Minibinder design against a Chloroflexota core-binding domain

The target was the core-binding (CB) domain-containing protein from a Chloroflexota bacterium.

Target sequence: MRGEAISSIRDSATVQAWVSGLREQWGEEPADMRARIAILQRFCAFVEREPDAIIEECSRDVDGGKRIRIKKRRFYSEKIDEFQASVEGDARAQARTGNIVRSFLIHNGIFMQGGVGGQ

Starting binder: QRRRRSRFADDDDDDEDENDLIHIAMKAFKEIFRSRRLKNGKPVYVSFDRFQTMYDQLDISDPKKKEKAMSIFRKIYVILFLAQ

Co-folded model of the target and the binder:
């Protein structure tokens, strides 16, 4: 397991927010959190971005709070679709892979939609 | 962004209605998520029908936007609870 980089990605503020959100969602950290982080790391390599940068690109700070940059959200939604289609496994495994990445964005305040429904 | 004179090249950034719907759905999900009852220190699992009932009971002032945001709310539940 050459997963030492997985541990360092976990230090990112947005990854910590994701883990905290999953812990709040389920009452405890998921038992497969290591595998979920590995999936996110592969996605980050796929888009050549660090986790915090992905979240930062999808939002802007305005008076009254944070707003979603719809064009950037659409870009990453399409990249998640491409990423999940590229992984090995059946359609269910591919969809699960993409939804793990989507949960990272959702727990950081960025709702992700699949493909053509991304208005 | 508002300093730019043309908004056509950045229509996605200026889609205030979609941003509003997303924020309504995410805020609603957070409120429902945080109001779930605890048992033994853990959130009680709540079916989608129950989450939808809780959504319908939320006091959201624009019923048209509340209705439109429901599809986003449903997708959040599916992604977080069913498709993992």
């Amino acid at each position: 397991m050459r997963g030492e980089a997985i541990s360092s990605i976990r230090d990112s503020a947005t990854v910590q927010a994701w883990v905290s959100g999953l812990r709040e969602q389920w009452g405890e950290e998921p038992a497969d959190m290591r595998a979920r982080i590995a999936i996110l790391q592969r996605f980050c390599a796929f888009v050549e971005r660090e986790p915090d940068a992905i979240i930062e690109e999808c939002s802007r700070d305005v008076d009254g709070g944070k707003r979603i940059r719809i064009k950037k959200r659409r870009f990453y939604s399409e990249k998640i679709d491409e990423f999940q289609a590229s992984v090995e496994g059946d359609a269910r495994a591919q969809a699960r892979t993409g939804n793990i990445v989507r949960s990272f964005l959702i727990h950081n305040g960025i709702f992700m939609q699949g493909g053509v429904g991304g208005q | 962004q508002r300093r730019r004179r043309s908004r056509f090249a950045d229509d996605d950034d200026d889609d205030e209605d979609e941003n509003d719907l997303i924020h309504i759905a995410m805020k609603a999900f957070k409120e429902i998520f945080r109001s779930r009852r605890l048992k033994n220190g853990k959130p009680v699992y709540v079916s989608f029908d129950r989450f939808q009932t809780m959504y319908d009971q939320l006091d959201i002032s624009d019923p048209k936007k509340k209705e439109k945001a429901m599809s986003i709310f449903r997708k959040i539940y599916v992604i977080l609870f069913l498709a993992q």

All structures and binding changes described here were predicted by computer, and none was measured.

1. The first trial combined K to Q at position 42 with L to V at position 80. Binder K42 formed a salt bridge with target E28, while L80 packed against target S103, I106 and H107 and hydrogen-bonded through its backbone to Q25. The pair was computed to be strongly unfavorable, and no reliable pose emerged. Losing the charge or shortening the hydrophobic side chain could each have been responsible.

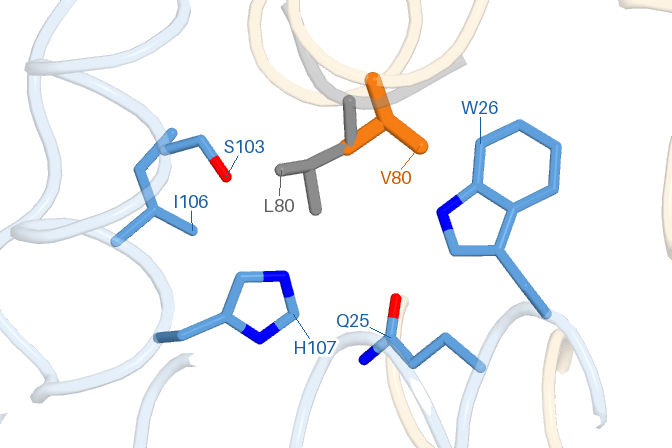
L to V at position 80 near target Q25, S103, I106 and H107, with the old side chain gray, the new one orange and target residues blue. Each close-up shows one of several predicted models, with close polar atoms joined by dashes; the description keeps to bonds found in a majority of the models.

2. F to Y at position 33 added a hydroxyl to a ring that lay against target E24 and Q25. The ranking hardly moved, and the incumbent stayed. Y33 kept that packing, though binder R36 lost its hydrogen bond to the E24 backbone. The hydroxyl apparently offered nothing useful.

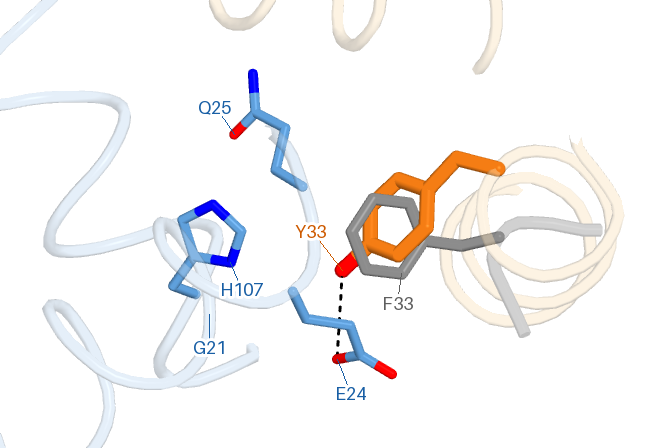
F to Y at position 33, beside target E24 and Q25.

3. A to S at position 83 altered a loop residue that touched target N99. The variant ranked level with the incumbent and was not kept. Serine preserved the contact and added a hydrogen bond to N99, suggesting room for a small polar group but little reward for it.

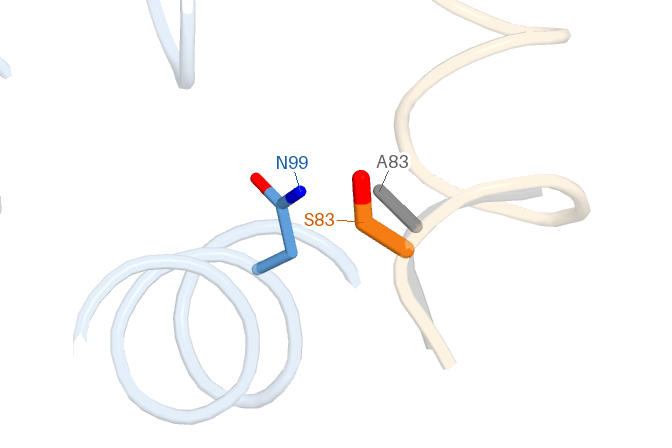
A to S at position 83, beside target N99.

4. R to H at position 36 replaced a binder arginine that hydrogen-bonded to the backbone of target E24 and Q25. It ranked lower. H36 found no lasting partner, and the binder also lost the K42 salt bridge to target E28 and the P43 contact with target G27. Histidine was probably too short to reach the backbone, which may have loosened the whole loop.

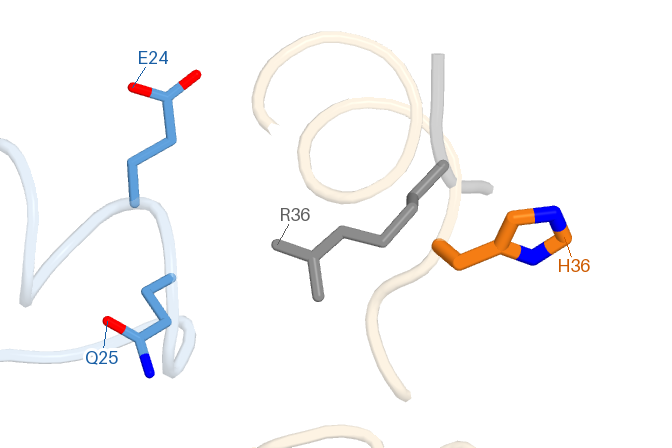
R to H at position 36, with target E24 and Q25.

5. K to L at position 75 removed a charge from a side chain resting on target F111. The computed effect was neutral, so K75 remained. Leucine touched both F111 and Q113, and binder D13 gained a contact with target K71. Lysine's hydrocarbon stem presumably already supplied the packing that F111 needed.

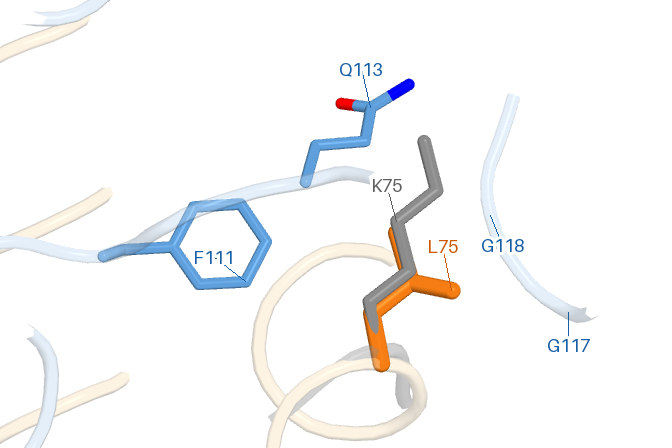
K to L at position 75, near target F111 and Q113.

6. A to V at position 83 put a branched side chain where alanine met target N99. This ranked far lower, with no dependable placement of the binder. Since serine had been tolerated, the likely problem was valine's extra bulk close to the backbone.

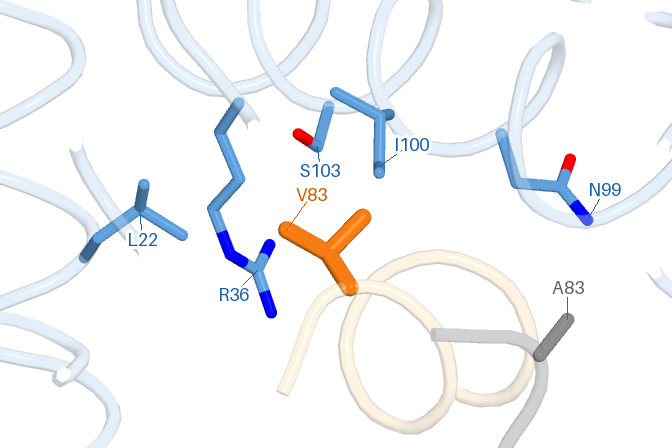
A to V at position 83, overlaid on the incumbent's pose near target N99, I100 and S103.

7. E to A at position 18 trimmed a residue that packed against target I70 and formed a salt bridge with target R73. Predicted binding was essentially unchanged, and the incumbent stood. A18 only grazed I70 and could not pair with R73, so those interactions seemed to contribute little in this design.

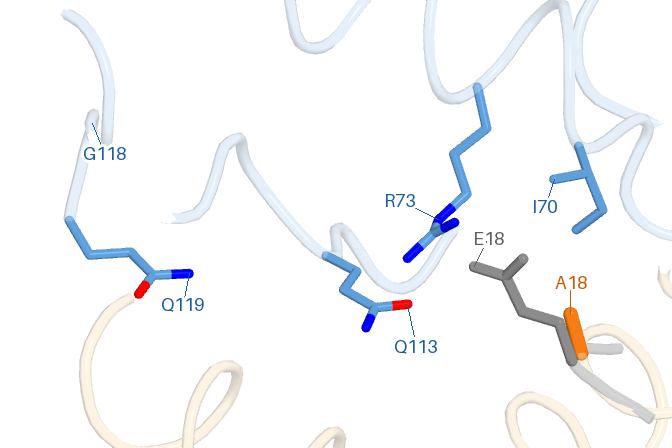
E to A at position 18, with target I70 and R73.

8. P to H at position 43 was tried with F to S at position 81. Binder P43 lay against target W26 and G27, and F81 against target Q25 and W26. Together they were computed to be highly unfavorable, leaving the pose uncertain. Stripping both nonpolar partners from W26 was a plausible cause, although neither replacement was tested alone.

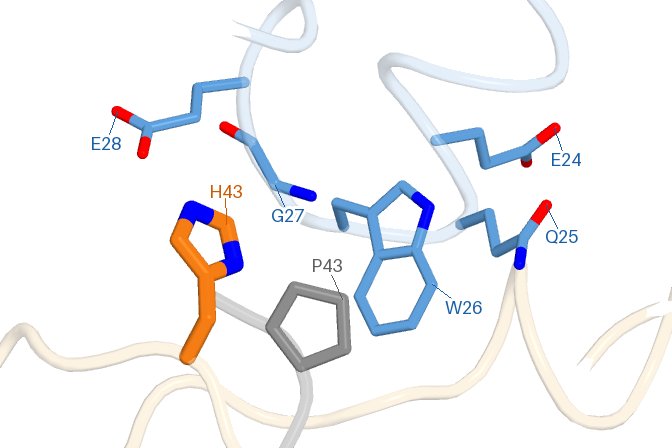
P to H at position 43, overlaid on the incumbent's pose beside target W26 and G27.

9. A to K at position 83 brought a long, charged side chain to the contact with target N99. The design ranked lower and could not be placed with confidence. Taken with serine and valine, this suggested that the site accepted only small residues.

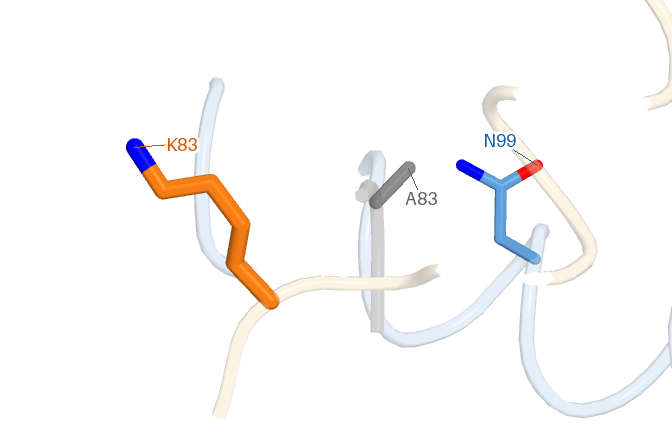
A to K at position 83, overlaid on the incumbent's pose next to target N99.

10. F to L at position 33 exchanged the ring against target E24 and Q25 for a smaller aliphatic group. The replacement was computed to be favorable, and this design became the incumbent. L33 kept the same partners, while the backbone of binder A83 gained a hydrogen bond to target N99. Leucine may have let the binder settle more closely than either aromatic residue had.

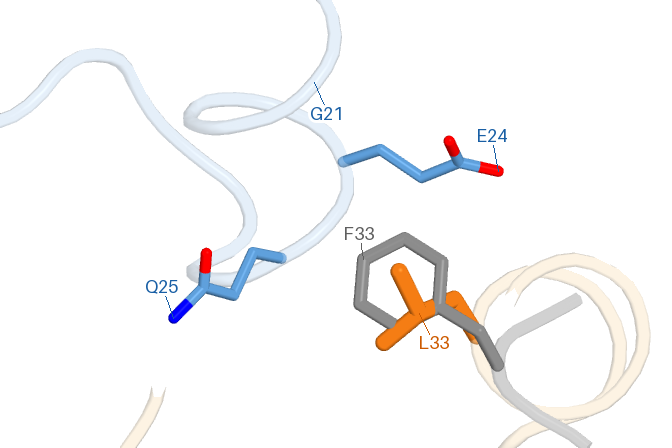
F to L at position 33, against target E24 and Q25.

11. I to V at position 79 shortened a side chain packed against target N99, R102 and I106. It ranked alongside the incumbent and was not adopted. V79 retained those contacts and also touched Q113, so a slightly smaller branched hydrophobe appeared sufficient.

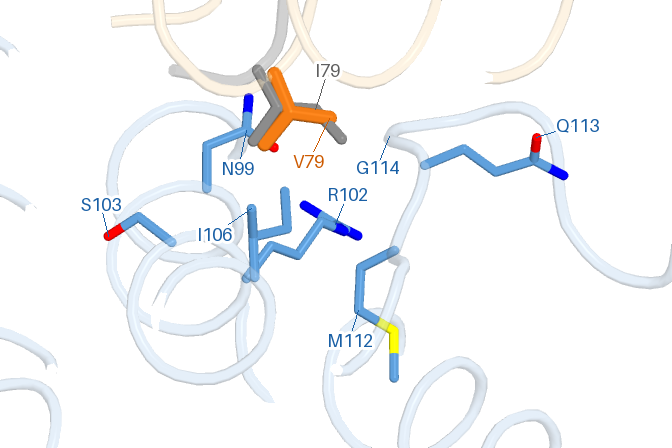
I to V at position 79, among target N99, R102, I106 and Q113.

12. H to Q at position 23 was paired with I to K at position 72. Binder H23 had no persistent target contact, whereas I72 packed against target F111. The variant ranked much lower. The binder adopted a different pose, in which neither new residue held on to the target. Disturbed packing at F111 might have caused the shift, but the replacement at position 23 could not be excluded.

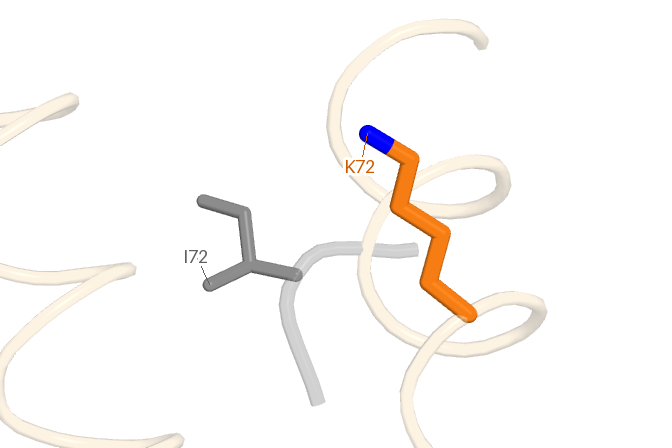
I to K at position 72, with the old binder overlaid on the variant's pose and no target residue near enough to draw.

13. R to W at position 34 came with Q to Y at position 84. In the incumbent, binder R34 formed a salt bridge with target E24, and binder Q84 hydrogen-bonded to target R36. The combination was computed to be very unfavorable and gave no trustworthy pose. Bulky rings may have fitted these polar sites poorly, though their separate effects were unknown.

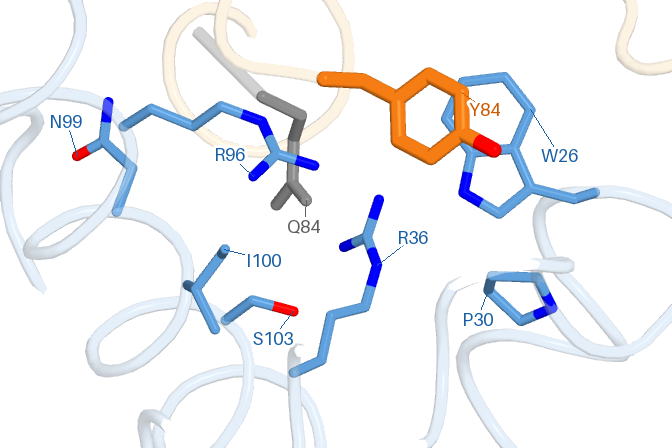
Q to Y at position 84, near target W26, R36 and N99.

14. L to W at position 33 was combined with I to V at position 72. Binder L33 touched target E24 and Q25, and I72 touched target F111. The result ranked far below the incumbent. W33 still met E24 and Q25, but V72 no longer held contact with F111. Crowding by tryptophan, the lost packing, or both could have explained the drop.

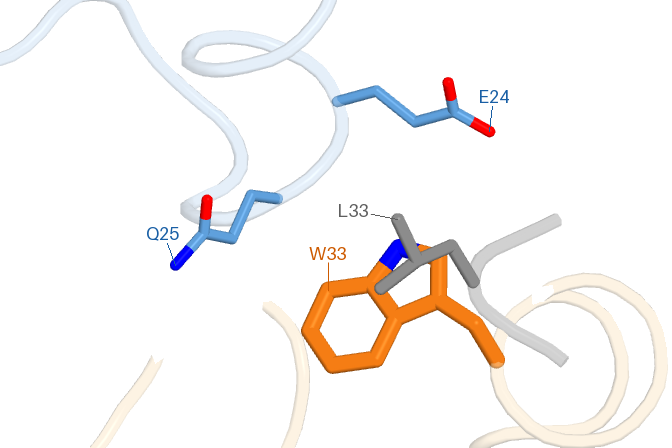
L to W at position 33, beside target E24 and Q25.

15. I to D at position 22 and I to K at position 72 introduced opposite charges. Binder I22 had packed against target I68 and F111, and I72 against F111. The pair ranked higher, and both replacements were carried into the new incumbent. D22 formed a salt bridge with target R73, and both new residues touched F111, although K72 sat near the like charge of R73. Elsewhere, binder D12 paired with target R60 and I79 reached target M112 and Q113, while A83 lost its hydrogen bond to N99. Because K72 had also appeared in the much lower-ranked trial 12, its effect may have depended on context, with D22 perhaps offsetting the crowded positive charge. Neither replacement could be credited alone.

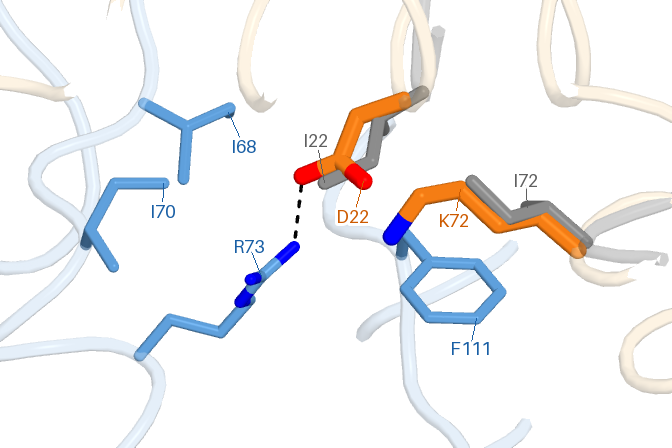
I to D at position 22 and I to K at position 72, with target I68, I70, R73 and F111.

16. F to Y at position 81 added a hydroxyl to the ring lying against target Q25 and W26. This was computed to be unfavorable. Y81 kept its packing and hydrogen-bonded to the Q25 backbone. Binder L33 regained contact with target E24, but R34 stopped packing there and I79 lost target M112. Accommodating the hydroxyl may have shifted the binder at a cost the new bond did not repay.

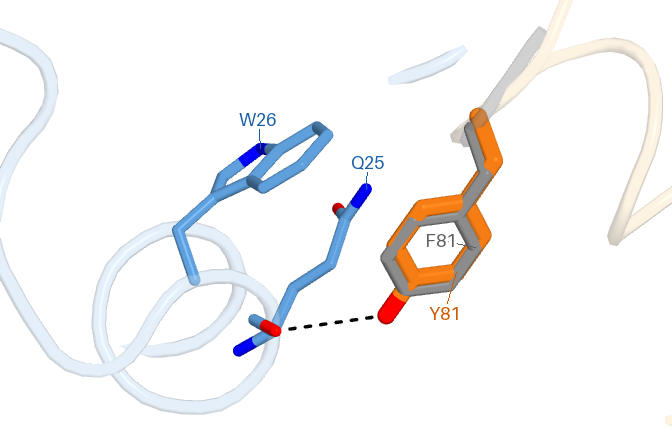
F to Y at position 81, against target Q25 and W26.

17. M to V at position 26 shortened a binder side chain that spanned target I106, G109 and F111. The variant ranked lower and was dropped. V26 reached only F111, and binder I79 lost target M112, although A83 and Q84 gained hydrogen bonds to target N99. Methionine's length and flexibility were probably needed to cover this nonpolar patch.

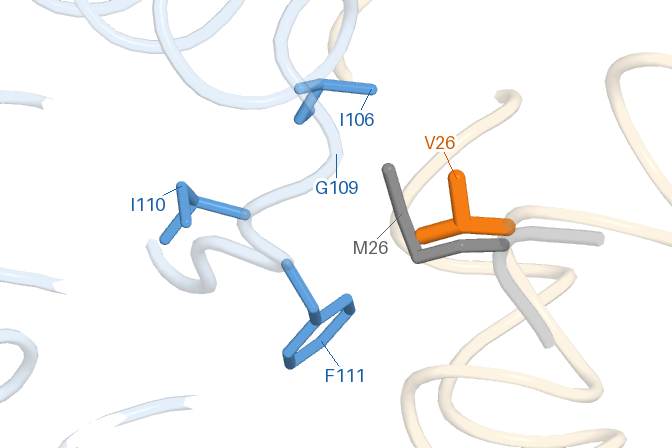
M to V at position 26, near target I106, G109 and F111.

The best design overall came from trial 15 and carried I to D at position 22, F to L at position 33 and I to K at position 72. It ranked far higher than the starting binder, and its interface was predicted with confidence.

Final binder: QRRRRSRFADDDDDDEDENDLDHIAMKAFKEILRSRRLKNGKPVYVSFDRFQTMYDQLDISDPKKKEKAMSKFRKIYVILFLAQ

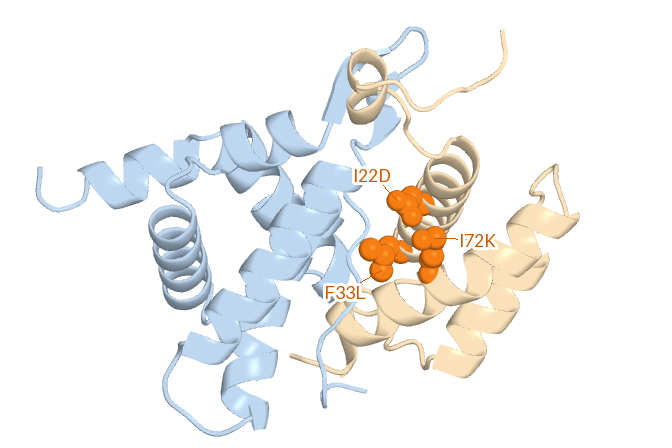
The final complex, with the target pale blue, the binder pale orange and the side chains that differ from the start as orange spheres.

The predictions favored nonpolar packing around target I106 and F111, supplied by a long side chain at binder position 26, along with I76, L80 and either isoleucine or valine at 79. Beside target E24 to W26, they preferred leucine at 33 and phenylalanine over tyrosine at 81. Among polar contacts, they favored arginine at binder position 36 to reach the target backbone, and aspartate at 22 together with lysine at 72 near target R73. Positions 18 and 75 looked tolerant.

The changes to avoid, by these predictions, were shortening residue 26 or 36 and placing anything larger than serine at 83. Binder R34, K42, P43, L80 and Q84 also seemed worth keeping, though each was only replaced as part of a pair. An added hydrogen bond did not by itself improve predicted binding.